Q: The target is the mitochondrial-like deoxyuridine 5'-triphosphate nucleotidohydrolase of Panonychus citri.

Target sequence: MIKIKLLSDKAIIPRRDSLQDIGLILHAAKSCMIKPRDKVVVPTDLQIELPTGCYGRITQRPGLSYNRSIAVGTSIIDSDYRENVSVVIFNFSDDYYRINHGSRIAQLICEQIIIPESVIQLR

Starting minibinder: MVEELARRFRRAVRDPRRYRREKERLLARVRAAGLSLEEKVEVFERAAEGVDELALQRLFSALYRVAGDSADEEEIDEGFARIDAAALR

Backbone model:
């Protein structure tokens, strides 16, 4: 179970686009323009509490495949992270790129992992 | 003037090679035409009817570049919304 707190009335609850999708869609909490060859940090206005034993991975959503000039910076959300979840988006084109409020900007994948307690050198 | 500029942009934004060649000239024409912000929005709204996502982004970029720094932020945002809606028609 992922627990979500809306930090503003601009936040949109993340949902799967299809029941079979592995990721939850993240939406932009505000509109912005990305300058040519630049990046922006786009807030979702979400605070997220991940399940124990999991981390969150923010990555590019499937629907952006034919726009090769826009990339989502992959981020790791630790289980104890409680700040406004934000998405870094790069514009590799020579034109401005517009993100509208509510636009689908990334997906969040919750992944179970093993966290080693210690490190032992082999001889 | 609006109608002619809209036809020129509509034709150009559908083809990335053509737009790359013509973009700066078309933007200069819009700037030189003495249009209000409303008229500039109207140009791109007309150009946007039925265009795909890539062409639509070119029109967003074009409006942003010709609107000027002194333009009302709320009015520009309304312009973007009108252009977005036109692409769905």
């Amino acid at each position: 179970m992922i627990k979500i707190k809306l930090l503003s009335d601009k936040a949109i609850i993340p949902r799967r686009d299809s029941l079979q999708d592995i990721g939850l869609i993240l939406h932009a909490a505000k509109s912005c323009m990305i300058k040519p060859r630049d990046k922006v940090v786009v807030p979702t206005d979400l605070q997220i509490e991940l399940p124990t034993g999991c981390y969150g991975r923010i990555t590019q959503r499937p629907g952006l495949s034919y726009n090769r000039s826009i990339a989502v910076g992959t981020s790791i959300i630790d289980s104890d992270y409680r700040e406004n979840v934000s998405v870094v988006i790069f514009n590799f084109s020579d034109d401005y790129y517009r993100i509208n409020h509510g636009s689908r900007i990334a997906q969040l994948i919750c992944e179970q992992i093993i966290i080693p307690e210690s490190v032992i050198q082999l001889r | 003037m609006v109608e002619e500029l809209a036809r020129r942009f509509r034709r150009a934004v559908r083809d990335p090679r053509r737009y790359r060649r013509e973009k700066e000239r078309l933007l200069a024409r819009v700037r030189a035409a003495g249009l209000s912000l409303e008229e500039k929005v109207e140009v791109f709204e007309r150009a946007a009817e039925g265009v795909d996502e890539l062409a639509l982004q070119r029109l967003f970029s074009a409006l942003y570049r010709v609107a000027g720094d002194s333009a009302d932020e709320e009015e520009i945002d309304e312009g973007f919304a009108r252009i977005d809606a036109a692409a769905l028609r």

How does the binder sit?

A: Its fourth and fifth helices cover the target's Met33, Asn67 and the stretch from Tyr96 to Arg98, while its second helix reaches Asp95. All structures and outcomes here are computed, not measured in an assay.

Q: The first candidate puts methionine in place of the binder's Ser61, which touches target Tyr96 and hydrogen-bonds to its backbone. What happens?

A: It is expected to reduce affinity. Methionine contacts target Met33 and Tyr96, but the hydrogen bond goes, and binder Tyr64 and Arg65 leave Tyr96. Its bulk probably crowds them out.

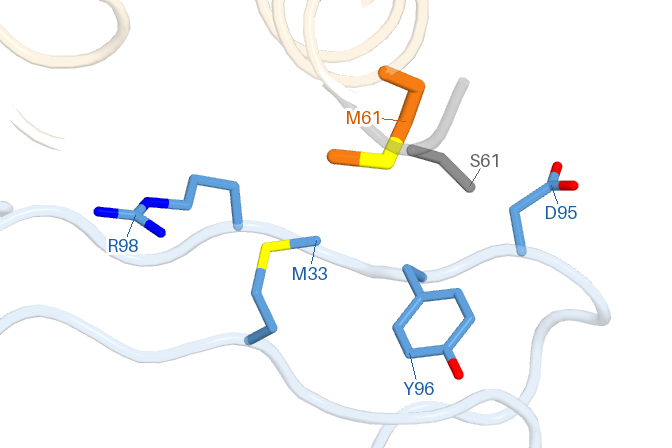
Methionine in place of Ser61 near target Met33 and Tyr96, with the old side chain gray, the new orange and the target blue. In every panel, a dashed line is a polar contact in that particular model; the text goes by what most predictions agree on, which may be fewer bonds.

Q: What about arginine in place of Glu53, glutamate in place of Phe60 and isoleucine in place of Phe80? Glu53 grazes target Tyr66 and Tyr97; both rings lie against target Arg98, and Phe80 also meets Met33.

A: Predicted affinity falls sharply, and no reliable pose emerges. Losing both rings around Arg98 is a plausible cause.

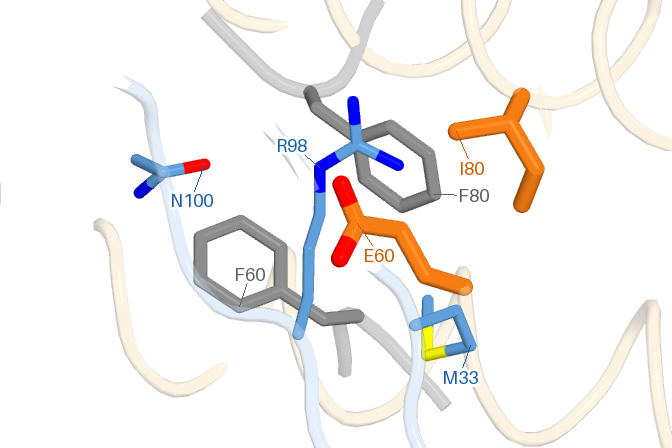
Glutamate at 60 and isoleucine at 80, near target Met33 and Arg98.

Q: Binder Gln57 touches target Tyr97 and hydrogen-bonds to the Arg98 backbone. Suppose glutamate replaces it, with asparagine in place of both Phe60 and Ser61?

A: A large loss of affinity is expected, with the binder's placement uncertain. The mutations may disturb both the backbone hydrogen bonds and the packing on Arg98.

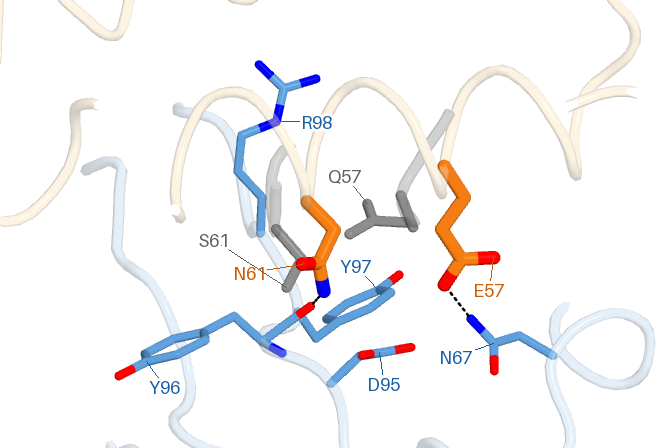
Glutamate at 57 and asparagine at 61, near target Tyr96, Tyr97 and Arg98.

Q: And arginine in place of Glu53, tryptophan in place of Phe60 and leucine in place of Asp77, which forms a salt bridge with target Arg98?

A: This should greatly reduce predicted affinity, and the pose is unresolved. Leucine cannot pair with Arg98 and tryptophan may not fit, though neither is tested alone.

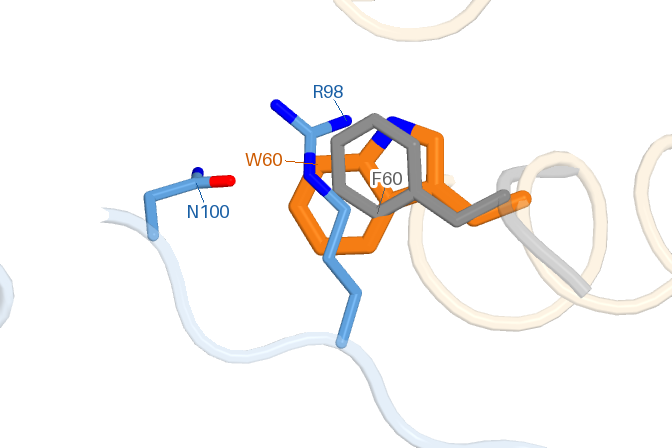
Tryptophan in place of Phe60, near target Arg98 and Asn100.

Q: Binder Lys23 forms a salt bridge with target Asp95. How does arginine do there?

A: It is expected to enhance affinity, making this the best design so far. The bridge stays, binder Arg65 also pairs with Asp95, and Ser61 moves its hydrogen bond from Tyr96 to Asp95. That richer polar network probably explains the gain.

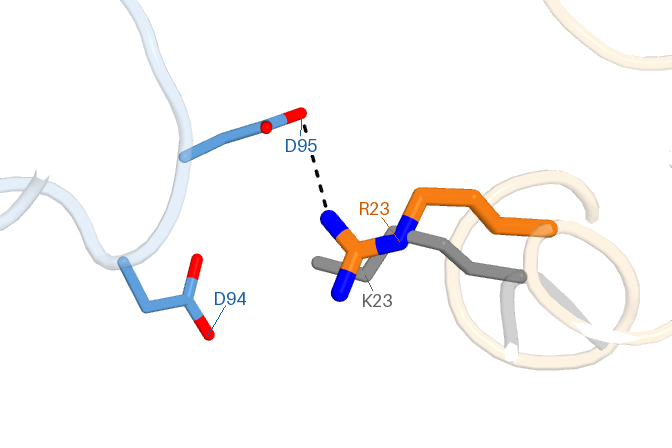
Arginine in place of Lys23, near target Asp94 and Asp95.

Q: Building on that, what about arginine in place of Tyr64, which rests on target Met33 and Tyr96?

A: Expected affinity is essentially unchanged, so the mutation is left behind. Arginine touches the same residues, suggesting that its long side chain can substitute for a ring.

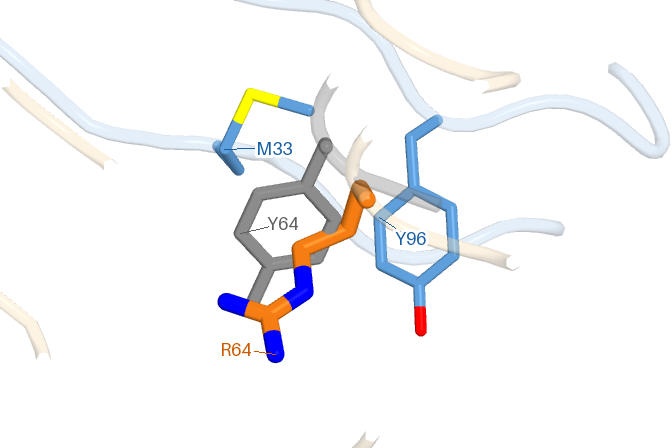
Arginine in place of Tyr64, near target Met33 and Tyr96.

Q: Binder Arg65 pairs with target Asp95 and leans on Tyr96. What if tryptophan replaces it, with tyrosine in place of Phe60 and leucine in place of Asp77, both by target Arg98?

A: The prediction is much weaker binding, without a dependable pose. Removing the charged partners of Asp95 and Arg98 at 65 and 77 may be responsible.

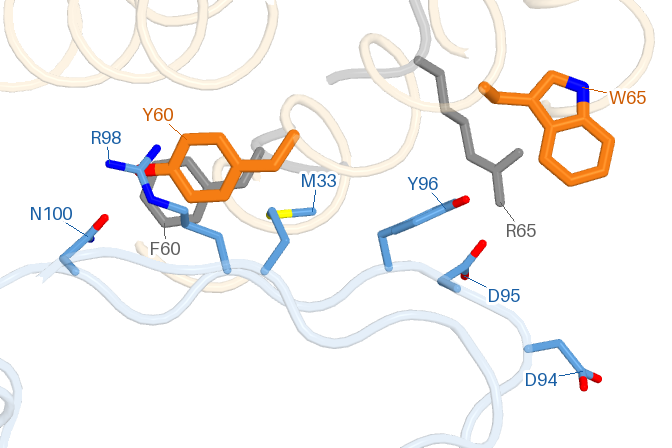
Tryptophan at 65 and tyrosine at 60, near target Asp95, Tyr96 and Arg98.

Q: How about lysine in place of binder Arg20, which has no lasting target contact?

A: Predicted affinity stays about level, and Arg20 is kept. Lysine makes no lasting contact either, so the position appears peripheral.

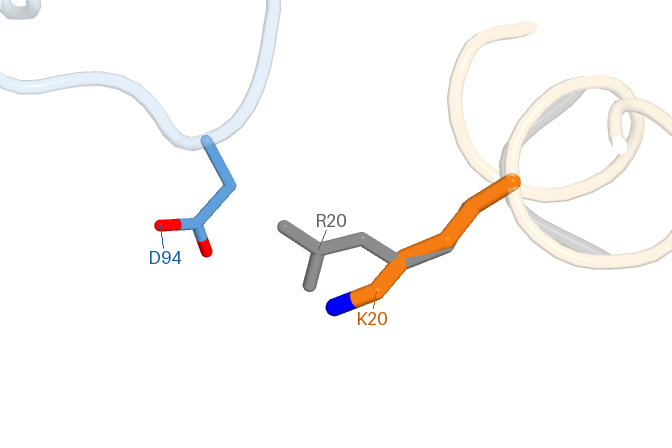
Lysine in place of Arg20, with target Asp94.

Q: Binder Leu54 touches target Asn67. What follows from proline in its place, with alanine in place of Asp77 and leucine in place of Phe80, which flank target Arg98?

A: These are expected to reduce affinity severely, leaving no clear pose. Proline may distort the fourth helix, while Arg98 loses an acid and a ring.

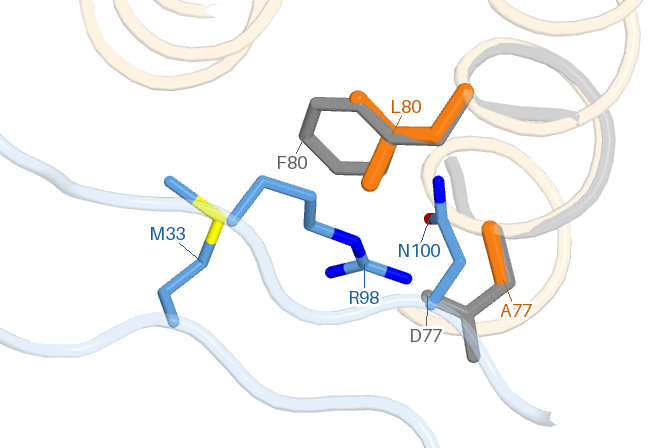
Leucine at 80 and alanine at 77, overlaid on the earlier pose by target Met33 and Arg98.

Q: What does methionine in place of Arg65 do alone, given that arginine's contacts with target Asp95 and Tyr96?

A: Modelled affinity drops steeply, and the binder has no trustworthy placement. Methionine is long but uncharged, which suggests that positive charge matters here.

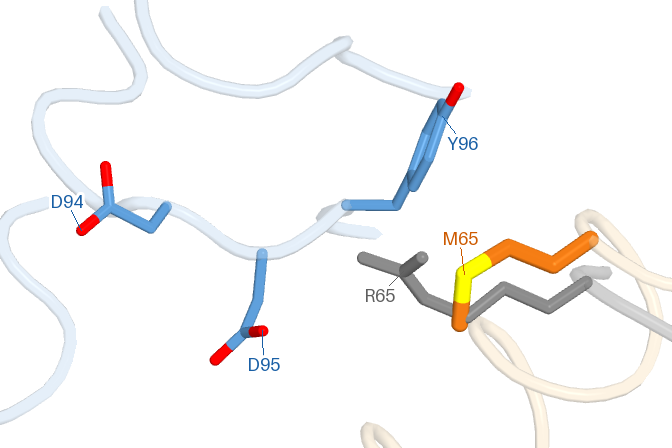
Methionine in place of Arg65, near target Asp95 and Tyr96.

Q: Consider histidine in place of both Arg20 and Arg23, plus asparagine in place of Phe60. Arg23 pairs with target Asp95, and Phe60 covers Arg98.

A: Far lower affinity is expected. The pose shifts, neither histidine holds the target, and binder Leu54 leaves target Asn67, although binder Tyr19 picks up Asp95. Asn60 still touches Arg98 but probably supports it less than a ring does.

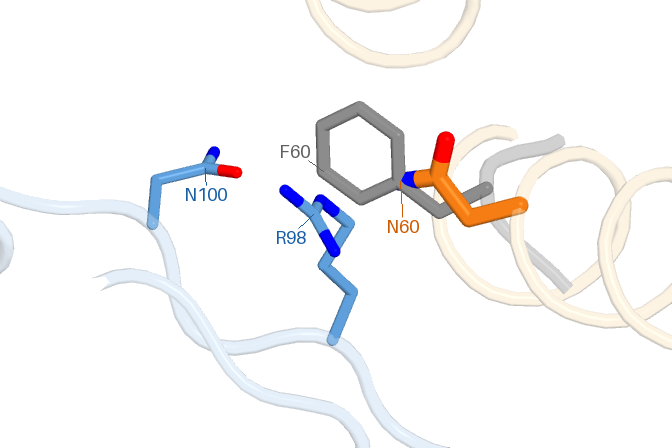
Asparagine in place of Phe60, near target Arg98 and Asn100.

Q: And arginine in place of Gln57, phenylalanine in place of Arg65 and aspartate in place of Phe80? Together the originals contact target Met33 and Asp95 through Arg98.

A: The set is expected to reduce affinity heavily, and no convincing pose forms. It alters anchors across the site, so blame cannot be assigned.

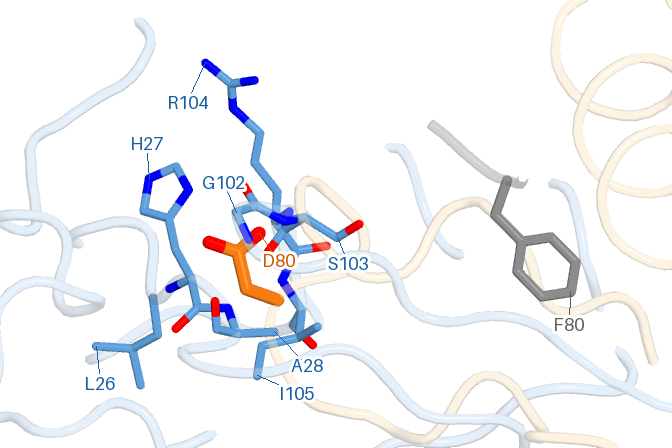
Aspartate in place of Phe80, overlaid on the earlier pose, with target residues including His27 and Arg104.

Q: Take glutamine in place of Arg23, tryptophan in place of Tyr64 and asparagine in place of Asp77. The originals bridge to target Asp95, cover Met33 and Tyr96, and bridge to Arg98, respectively.

A: Together they are expected to enhance affinity, and all carry into the best design so far. Gln23 only brushes Asp95, Trp64 covers Met33 and Tyr96, and Asn77 hydrogen-bonds to Arg98. The broader ring may pack better, but no mutation can be credited individually.

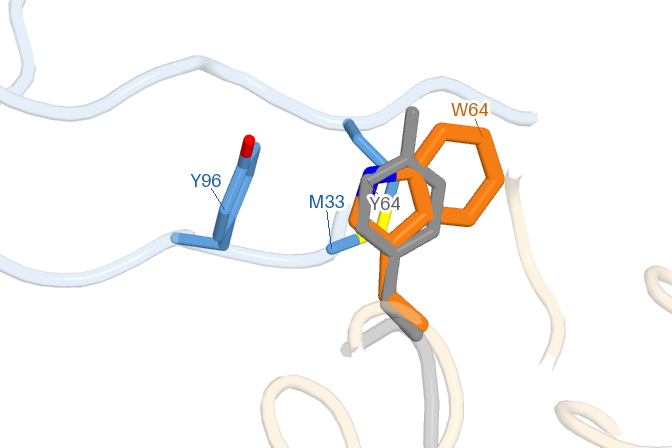
Tryptophan in place of Tyr64, near target Met33 and Tyr96.

Q: In that design, binder Arg65 touches target Tyr96 but no longer pairs with Asp95. What about lysine in its place?

A: Predicted affinity rises, so this becomes the best design so far. Lysine keeps the Tyr96 contact and restores the salt bridge to Asp95, the likely source of the gain.

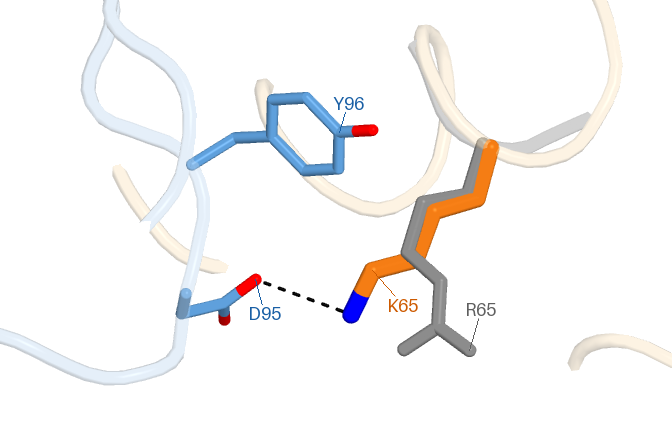
Lysine in place of Arg65, near target Asp95 and Tyr96.

Q: What about asparagine in place of Phe80, the binder ring against target Met33 and Arg98?

A: That is expected to reduce affinity greatly. Asparagine hardly reaches either residue, and binder Ser61 and Asn77 lose their hydrogen bonds to Asp95 and Arg98. A new salt bridge from binder Glu73 to target Lys35 apparently cannot make up for the missing ring.

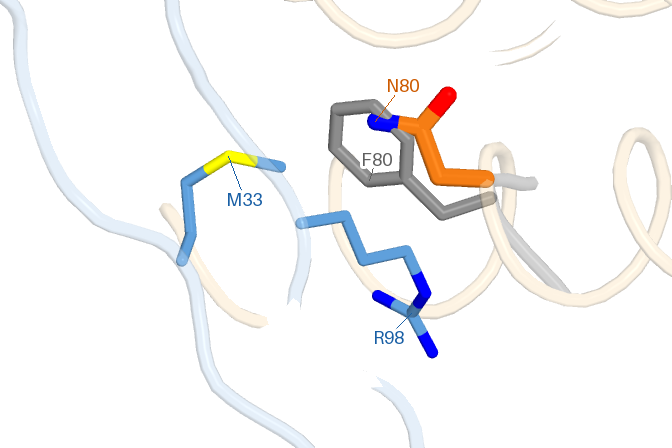
Asparagine in place of Phe80 near target Met33 and Arg98, with the old binder overlaid on the new pose.

Q: And tyrosine in place of Glu53, arginine in place of Phe60 and leucine in place of Phe80? Glu53 skims target Tyr97, and the rings flank Arg98.

A: Expected affinity is far lower, with no settled pose. Both rings are gone, and Arg60 may repel the target's Arg98.

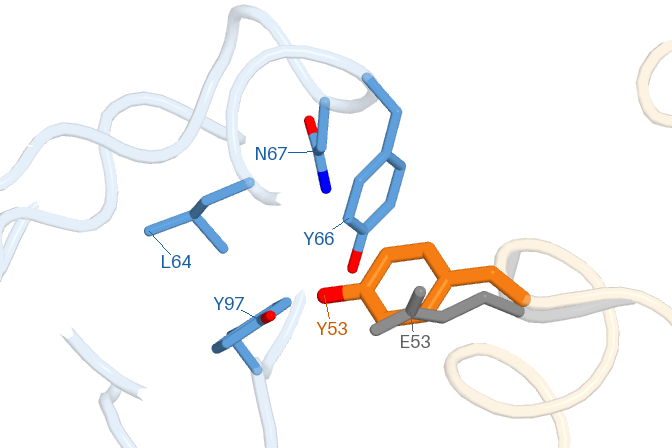
Tyrosine in place of Glu53, overlaid on the earlier pose by target Tyr66 and Tyr97.

Q: Which design comes out best overall?

A: The one carrying Gln23, Trp64, Lys65 and Asn77. Its modelled interface is confident, and its predicted affinity is far above that of the start.

Final sequence: MVEELARRFRRAVRDPRRYRREQERLLARVRAAGLSLEEKVEVFERAAEGVDELALQRLFSALWKVAGDSADEEEINEGFARIDAAALR

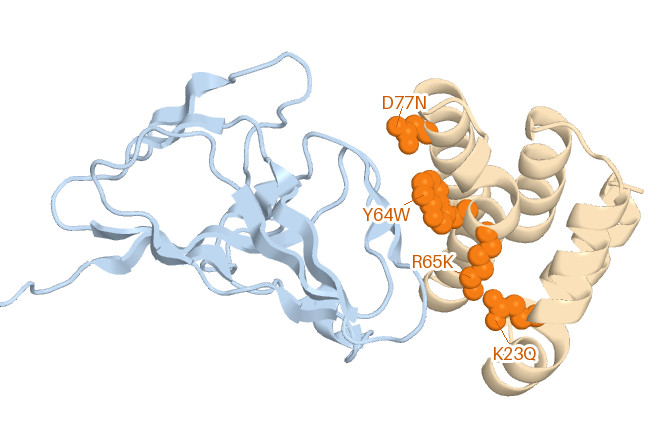
The final complex, with the target pale blue, the binder pale orange and the mutated side chains as orange spheres.

Q: What does this target want from a binder?

A: The predictions favor phenylalanine at binder position 80, against target Met33 and Arg98, and at 60, also against Arg98, though 60 changes only alongside other mutations. They favor a large side chain at 64 over Met33 and Tyr96, a positive one at 65 for Asp95, and a small hydrogen-bonding one at 61. Position 77 suits a polar partner for Arg98, which need not be charged. Binder Leu54 on Asn67, Gln57 on the Arg98 backbone and Asp84 on Asn100 complete the interface, while the salt bridge from 23 appears dispensable.

The predictions argue against methionine at 61 or 65 and a small polar residue at 80. Less certainly, since the evidence comes from combined mutations, they discourage replacing Phe60, putting a nonpolar residue at 77 or placing proline in the fourth helix.